Designing an antibody Fv against BlaI, one mutant at a time

The starting design is an antibody Fv, a heavy and a light variable domain, and it has no reliably predicted way of sitting on its target, the regulatory protein BlaI from Roseburia. All structures here are predictions, and every effect on binding is computed from them, not measured.

Target sequence: MKNIELSACEEMIMTIIWNNEAELDLAAVMTQTNERYHTAWKPQTVSTFLARAKKKGFLASYQKGRYSYYQPLVSKEEYRKMKLLALLTQFYDNDREAMKKDIMA

Starting design: VH: EVQLVESGGGLVQPGGSLRLSCAASGFTFSKSMMHWVRQAPGKGLEWVSAIGPFEDETYYADSVKGRFTISRDNSKNTLYLQMNSLRAEDTAVYYCARQLSYSSYTGVLDSVWGQGTLVTVSS VL: DIQMTQSPSSLSASVGDRVTITCQASQDIIDELNWYQQKPGKAPKLLIYDATSLQTGVPSRFSGSGSGTDFTFTISSLQPEDIATYYCQQDLKYPYTFGQGTKVEIK

Co-folded model of the target and the binder:
Amino acid sequence: MKNIELSACEEMIMTIIWNNEAELDLAAVMTQTNERYHTAWKPQTVSTFLARAKKKGFLASYQKGRYSYYQPLVSKEEYRKMKLLALLTQFYDNDREAMKKDIMA
Amino acid sequence: EVQLVESGGGLVQPGGSLRLSCAASGFTFSKSMMHWVRQAPGKGLEWVSAIGPFEDETYYADSVKGRFTISRDNSKNTLYLQMNSLRAEDTAVYYCARQLSYSSYTGVLDSVWGQGTLVTVSS
Amino acid sequence: DIQMTQSPSSLSASVGDRVTITCQASQDIIDELNWYQQKPGKAPKLLIYDATSLQTGVPSRFSGSGSGTDFTFTISSLQPEDIATYYCQQDLKYPYTFGQGTKVEIK
């Protein structure tokens, strides 16, 4: 379901942003993403994924001095519920009890 | 329901100014990327300007740079376009639009357009 | 800037015909292409986003395909209510740009 989900790469950068109390600039997002996920992404790659998340409405940027900072527009909790609902709809035919059984097994 | 309603269009002389407004309802305006798109009579669509959720992120078509200023008031759920130094080629219906993006109101990606406001630049 | 070139500029077809409109980008836009329908006197309406994804509430006779620079919009069986002008639009980079439009009429 392409239109309501982040890509795997976009989820990685969003996870970094959601797990930080302080707002992060591009360099901080890049450094922490590379450390957590053992990647070697360059600034342009990170900027691309940030721009895609912004375009989808999950993220906004603002200027503070010379740097752009990023703020989530959709909370981690809201995104998590959205993902669960998508799974429920696509793979369980909206049968919440079936999904609960799988989670509790 | 999601709505965008433009206002402020009218007849203006070349060199004049107008300010367009776009009132938004039914979605979280403060989280939305917003656009102005225009259409000259009998012609195609032309993108004019965009503004991000934070007011410092703005973009303009080359044809309007330096003359038009996009802005927003998130407390009033209103998008603005200040048009200065108007020319005959600025004559168009001006639409405001919410960029296709996730909406917590609908739970899906959606896109919303207003019905437009006519700006006529004529002697 | 990314130029978008639509073909044809206009067409006439009969009810039930398959209609195909093409759109070419001046550079690779991946799948960042939207198709809009504009009926006379109305605001544009989004039909297809990301080249192939059908917007909620849009009839399944509408479809999109392509990636990179070459894109196609198809109406599998033209209906009387499909009289409109159709636009492609890229949203990869600012300034966003539209094709010149394709006017679709019924014979």
């Amino acid at each position: 379901m392409k239109n309501i989900e982040l890509s795997a790469c976009e989820e990685m950068i969003m996870t970094i942003i959601w797990n930080n109390e302080a707002e992060l600039d591009l360099a901080a997002v890049m450094t922490q993403t590379n450390e957590r996920y053992h990647t070697a992404w360059k600034p342009q790659t990170v900027s691309t994924f940030l721009a895609r998340a912004k375009k989808k409405g999950f993220l906004a940027s603002y200027q503070k001095g010379r740097y752009s900072y990023y703020q989530p527009l959709v909370s981690k909790e809201e995104y998590r519920k959205m993902k669960l609902l998508a799974l429920l709809t696509q793979f369980y035919d909206n049968d919440r009890e079936a999904m609960k059984k799988d989670i509790m097994a | 329901e999601v709505q965008l309603v433009e206002s402020g269009g009218g007849l203006v002389q070349p060199g004049g100014s107008l300010r367009l407004s776009c009132a938004a309802s039914g979605f979280t305006f403060s989280k939305s990327m917003m656009h102005w798109v225009r259409q000259a009579p009998g012609k195609g669509l032309e993108w004019v300007s965009a503004i991000g959720p934070f007011e410092d992120e703005t973009y303009y078509a080359d044809s309007v740079k330096g003359r038009f200023t996009i802005s927003r008031d998130n407390s009033k759920n209103t998008l603005y376009l200040q048009m200065n130094s108007l020319r005959a080629e600025d004559t168009a219906v001006y639409y405001c639009a919410r960029q296709l993006s996730y909406s917590s109101y609908t739970g899906v990606l959606d896109s919303v357009w207003g019905q437009g406001t006519l700006v006529t630049v004529s002697s | 800037d990314i130029q978008m070139t639509q073909s044809p500029s206009s067409l006439s077809a009969s009810v039930g015909d398959r209609v195909t409109i093409t759109c070419q980008a001046s550079q690779d836009i991946i799948d960042e292409l939207n198709w809009y329908q504009q009926k006379p006197g109305k605001a544009p309406k989004l039909l297809i986003y990301d080249a192939t994804s059908l917007q909620t509430g849009v009839p399944s006779r509408f479809s999109g395909s392509g990636s990179g620079t070459d894109f196609t919009f198809t109406i599998s069986s033209l209906q009387p209510e499909d009289i409109a002008t159709y636009y492609c639009q890229q949203d990869l980079k600012y300034p966003y740009t539209f094709g010149q439009g394709t006017k679709v009429e019924i014979k």

Numbering runs sequentially along each chain, and antibody residues are marked heavy or light. Each mutant is built from and compared with the current lead, the best design so far.

Q: What does heavy S101T + light E32Y + light D91T do?

A: The predicted effect is negative. These swaps add a methyl group to heavy CDR-H3 and remove acids from light CDR-L1 and CDR-L3. Neither design docks convincingly, so contacts cannot explain the difference.

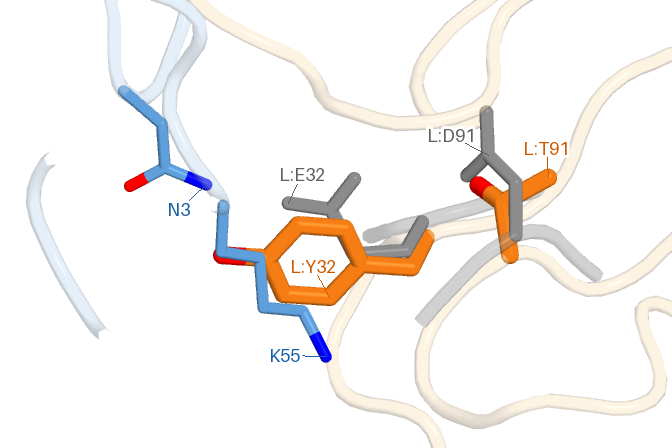
Light E32Y + light D91T near target N3 and K55, with the old binder overlaid on the new pose, old side chains gray, new ones orange and target residues blue. Dashes in these pictures mark polar contacts in a single prediction; a bond that most other predictions lack is treated as absent in the text.

Q: How does heavy P53K + light D31N fare?

A: It ranks lower. A flexible, charged lysine replaces proline in CDR-H2, and CDR-L1 loses a negative charge, but the placement stays uncertain and offers no explanation.

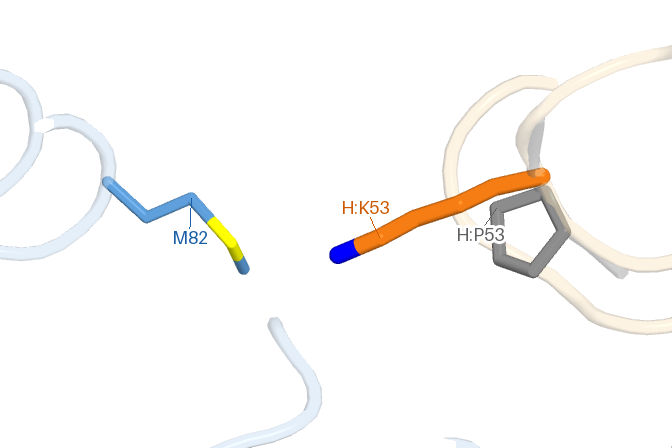
Heavy P53K near target M82, with the old binder overlaid on the new pose.

Q: What about heavy E57Y + light D91Q?

A: Predicted affinity is lower. Acids in CDR-H2 and CDR-L3 become neutral, again with no dependable contacts to interpret. The starting design remains the current lead.

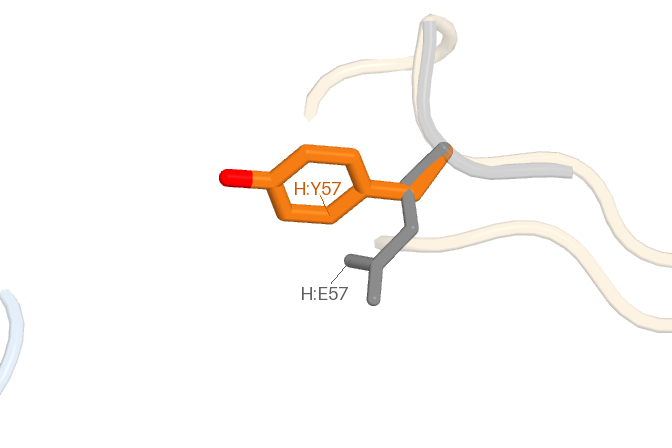
Heavy E57Y, with the old binder overlaid on the new pose and no target residue close enough to draw.

Q: What happens with heavy S111T + light I30H?

A: The modelled interface improves, and a definite pose emerges. Light H30, in CDR-L1, only grazes target R52, while heavy T111, in CDR-H3, makes no lasting contact. So little contact does not explain the gain, which may be indirect. Both swaps enter the current lead.

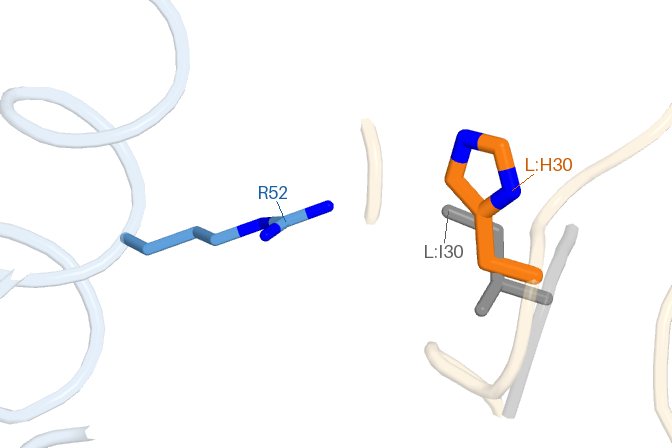
Light I30H beside target R52.

Q: What comes of heavy K31I + heavy S104N?

A: The mutant ranks far lower and loses its settled pose. In the current lead, heavy K31 in CDR-H1 rests against target L73, and heavy S104 in CDR-H3 brushes target E78. Isoleucine might seem a natural partner for leucine, but it lacks lysine's reach and polar tip. Either swap could be responsible.

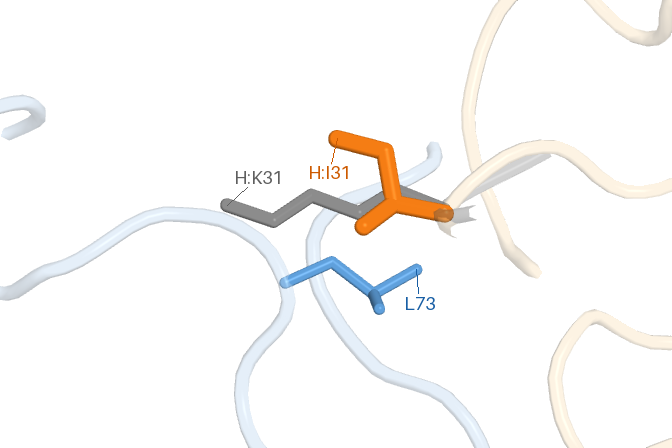
Heavy K31I near target L73, with the mutant overlaid on the earlier pose.

Q: And heavy K31V + light T56Q?

A: The predicted effect is strongly negative, and the docking becomes unreliable. Light T56, in CDR-L2, has no regular partner in the current lead, whereas heavy K31 lies against target L73. Together with the previous mutant, this suggests that a short, branched hydrophobe is a poor substitute for that lysine.

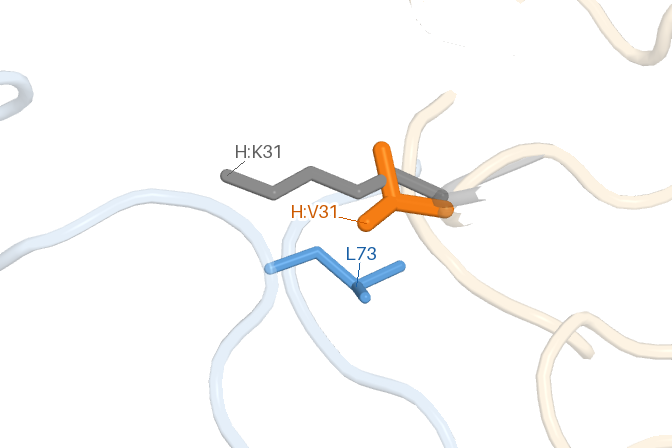
Heavy K31V near target L73, with the mutant overlaid on the earlier pose.

Q: Where does heavy G107S + light Q55L land?

A: Far lower in the ranking, without a trustworthy pose. Heavy G107, in CDR-H3, only skims target M1 and K2 in the current lead, and light Q55, in CDR-L2, has no stable contact. The contacts explain little, although glycine may allow a loop shape that serine disfavors.

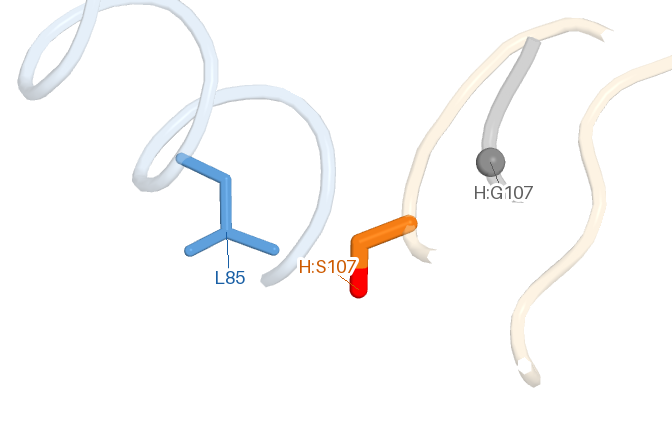
Heavy G107S with target L85.

Q: What is the effect of heavy Y102I + heavy S104W + heavy G107Y?

A: The modelled interface deteriorates sharply, leaving no clear pose. In the current lead, heavy Y102 nestles against target I4, F58, V74 and M82, and its backbone hydrogen-bonds to the backbone of target K56. Isoleucine probably covers that hydrophobic patch less well. However, the other swaps put large rings at lightly contacting positions of the same CDR-H3 loop, so crowding is also plausible.

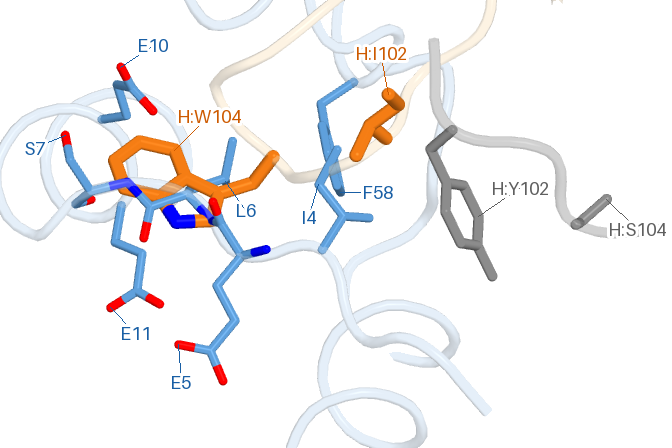
Heavy Y102I + heavy S104W with target I4, E5, L6, S7, E10, E11 and F58, the mutant overlaid on the earlier pose.

Q: How does heavy Q99F + heavy S104H compare?

A: Predicted affinity is higher. Where serine only brushed target E78, heavy H104 packs against target V74 and E78 and hydrogen-bonds to both E78 and the backbone of target L73. Heavy F99, also in CDR-H3, gives up glutamine's hydrogen bond to the backbone of target K55 and finds no steady replacement. Histidine's compact, polar ring is the likelier source of the gain, though it is not tested alone. Both swaps are carried forward.

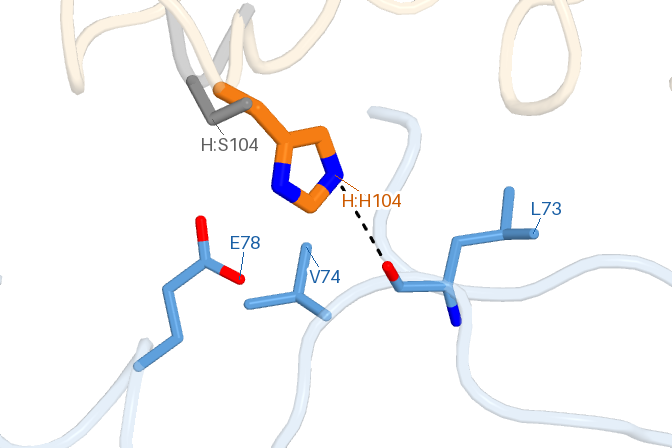
Heavy S104H with target L73, V74 and E78.

Q: What does heavy F54L + heavy G107D bring?

A: Predicted affinity is much lower, and the pose is no longer well defined. In the current lead, heavy F54 in CDR-H2 lies on target strand residues A60, Y62 and Q71, a surface that may favor a flat ring over leucine. Heavy G107, now in slight contact with target M82, gains an acid. Every mutant replacing this glycine has fared badly, though always alongside other swaps.

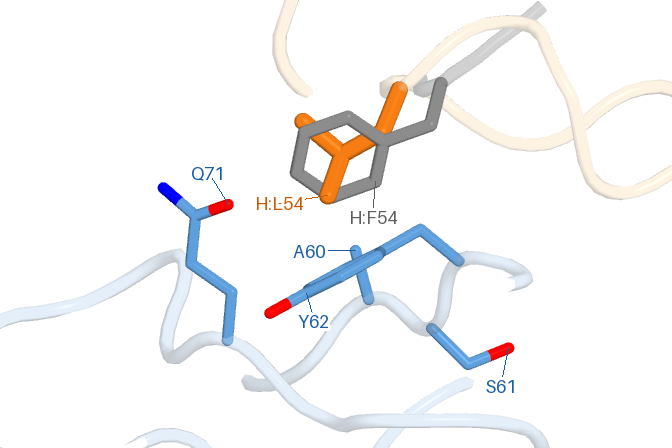
Heavy F54L with target A60, S61, Y62 and Q71.

Q: What happens with heavy M33Q + heavy Y105E + light E32Q?

A: The predicted effect is positive. In CDR-H1, heavy Q33 hydrogen-bonds to the backbone of target K54, which methionine's side chain did not engage. Light Q32 trades glutamate's salt bridges with target R52 and K55 for packing on R52 and a hydrogen bond to K55. Heavy position 105, in CDR-H3, has no consistent contact before or after, and heavy D56 loses its hydrogen bond to the backbone of target Q63.

The new amide bonds may offset these losses, so a salt bridge is not automatically worth keeping. All three swaps join the current lead.

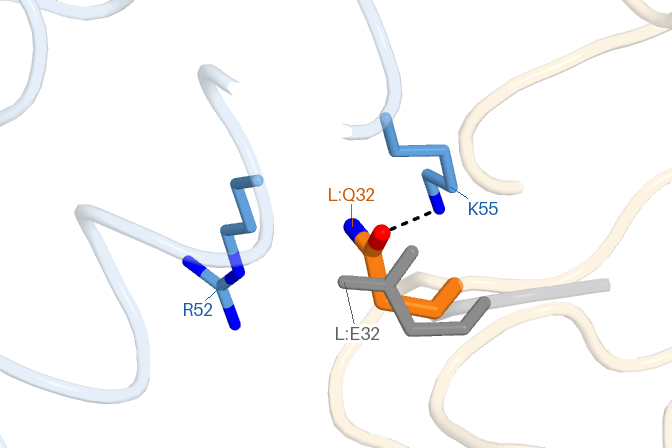
Light E32Q with target R52 and K55.

Q: How about heavy S101Y + heavy H104K + light D50Y?

A: This mutant ranks much lower, and its placement is uncertain. In the current lead, heavy S101 sits against target K56, which light D50 in CDR-L2 also grazes, so two tyrosines may crowd that lysine. Heavy H104 packs on target V74 and hydrogen-bonds to target E78. Lysine could pair with that acid in principle, but lacks histidine's ring shape.

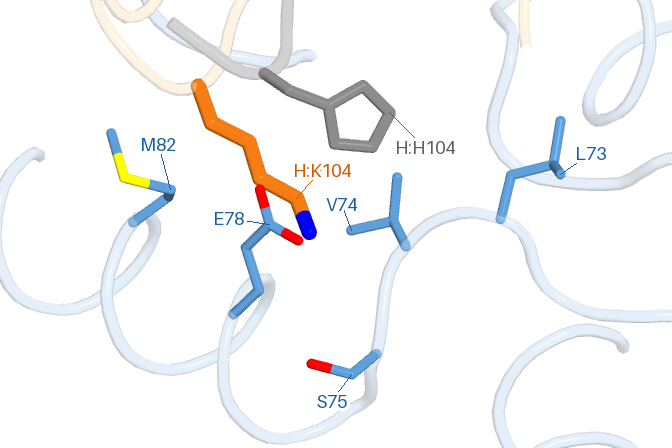
Heavy H104K with target L73, V74, S75, E78 and M82, the mutant overlaid on the earlier pose.

Q: What does heavy P53V + light Y49N do?

A: It ranks higher. Proline makes only glancing contact with target A60 and L73, whereas heavy V53 packs against both, probably because its branched side chain fits that hydrophobic spot better. Light position 49, in the framework, has no steady contact either way, and heavy E57 loses a hydrogen bond to target S61. Both swaps are kept.

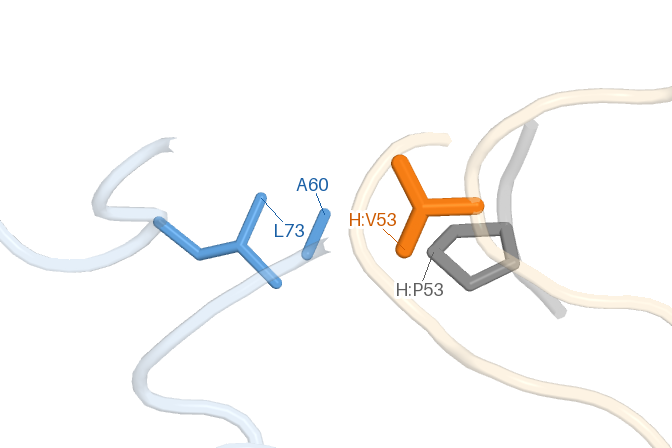
Heavy P53V with target A60 and L73.

Q: What follows from heavy S101Y + heavy L109W?

A: A large drop in predicted affinity, with no secure pose. In the current lead, heavy L109 in CDR-H3 fits against target N3, I4 and K56, and its backbone hydrogen-bonds to N3. Tryptophan may be too bulky to preserve this arrangement. Heavy S101Y, beside the same target K56, appears in a second poor mutant and could also be the cause.

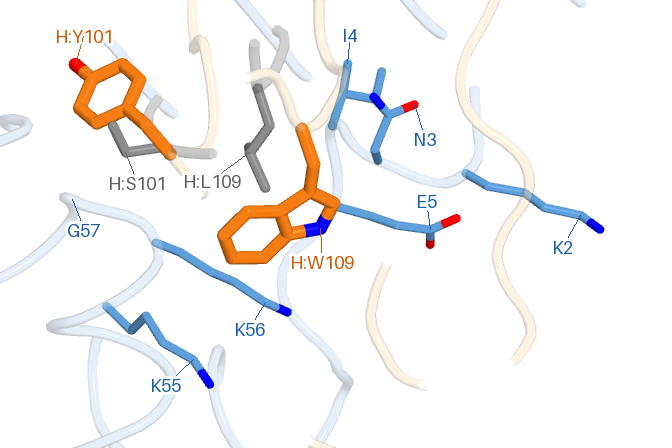
Heavy L109W + heavy S101Y with target K2, N3, I4, E5, K55, K56 and G57, the mutant overlaid on the earlier pose.

Q: How does heavy V53A + light D91L fare?

A: The modelled interface deteriorates greatly, and the pose becomes doubtful. Alanine offers less surface than valine to target A60 and L73. In the current lead, light D91 holds target K55 through packing, a backbone hydrogen bond and a salt bridge, and leucine cannot supply the charge. Either loss could matter.

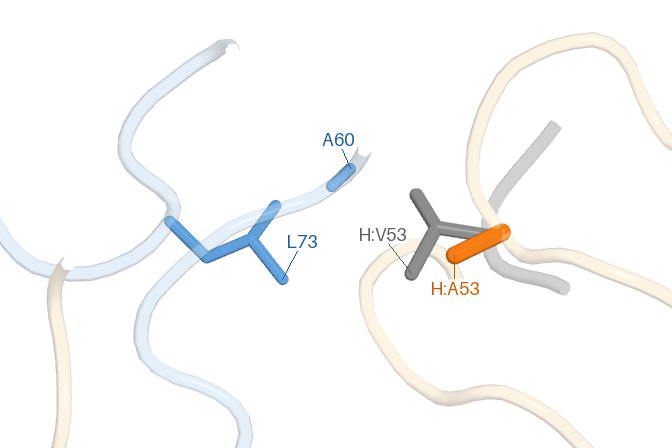
Heavy V53A with target A60 and L73, the mutant overlaid on the earlier pose.

The best design overall carries heavy M33Q + P53V + Q99F + S104H + Y105E + S111T and light I30H + E32Q + Y49N. It ranks far higher than the start and has a confidently predicted interface.

Final design: VH: EVQLVESGGGLVQPGGSLRLSCAASGFTFSKSQMHWVRQAPGKGLEWVSAIGVFEDETYYADSVKGRFTISRDNSKNTLYLQMNSLRAEDTAVYYCARFLSYSHETGVLDTVWGQGTLVTVSS VL: DIQMTQSPSSLSASVGDRVTITCQASQDIHDQLNWYQQKPGKAPKLLINDATSLQTGVPSRFSGSGSGTDFTFTISSLQPEDIATYYCQQDLKYPYTFGQGTKVEIK

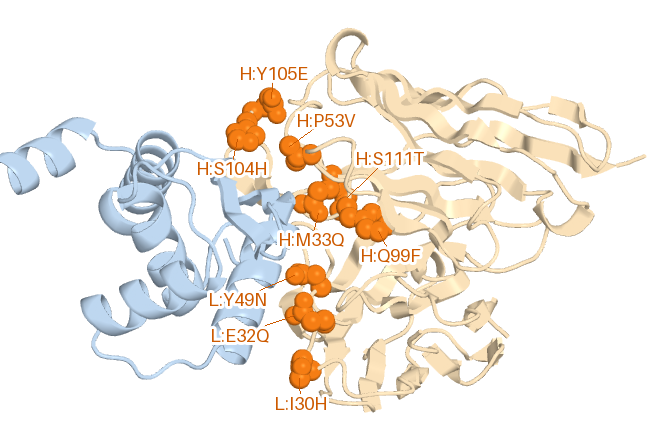
The whole final complex, with the target pale blue, the binder pale orange and side chains that differ from the start as orange spheres.

The predictions favor a binder that covers two hydrophobic areas of BlaI. Heavy Y102 spreads an aromatic ring over target F58, V74 and M82 and hydrogen-bonds to target E78, with heavy H104 adding a polar ring at V74 and E78. Heavy V53 supplies a modest hydrophobe for target A60 and L73, next to aromatic heavy F54 on target A60, S61 and Y62. Along the target's N-terminal loop, heavy V108 and L109 provide aliphatic packing on I4, while the backbone of heavy L109 and light T56 hydrogen-bond to N3.

Around these areas, the models favor polar partners: acidic light D91 and the amide of light Q32 for target K55, acidic heavy E57 for target K54, and heavy Q33 and K31 for the backbones of target K54 and L73 respectively.

They disfavor mutants that add bulk at heavy 101 or 109, replace heavy G107, put branched hydrophobes at heavy 31, remove the rings at heavy 54, 102 or 104, shrink heavy V53 or neutralize light D91. Since every swap comes in combination, each of these preferences remains an inference.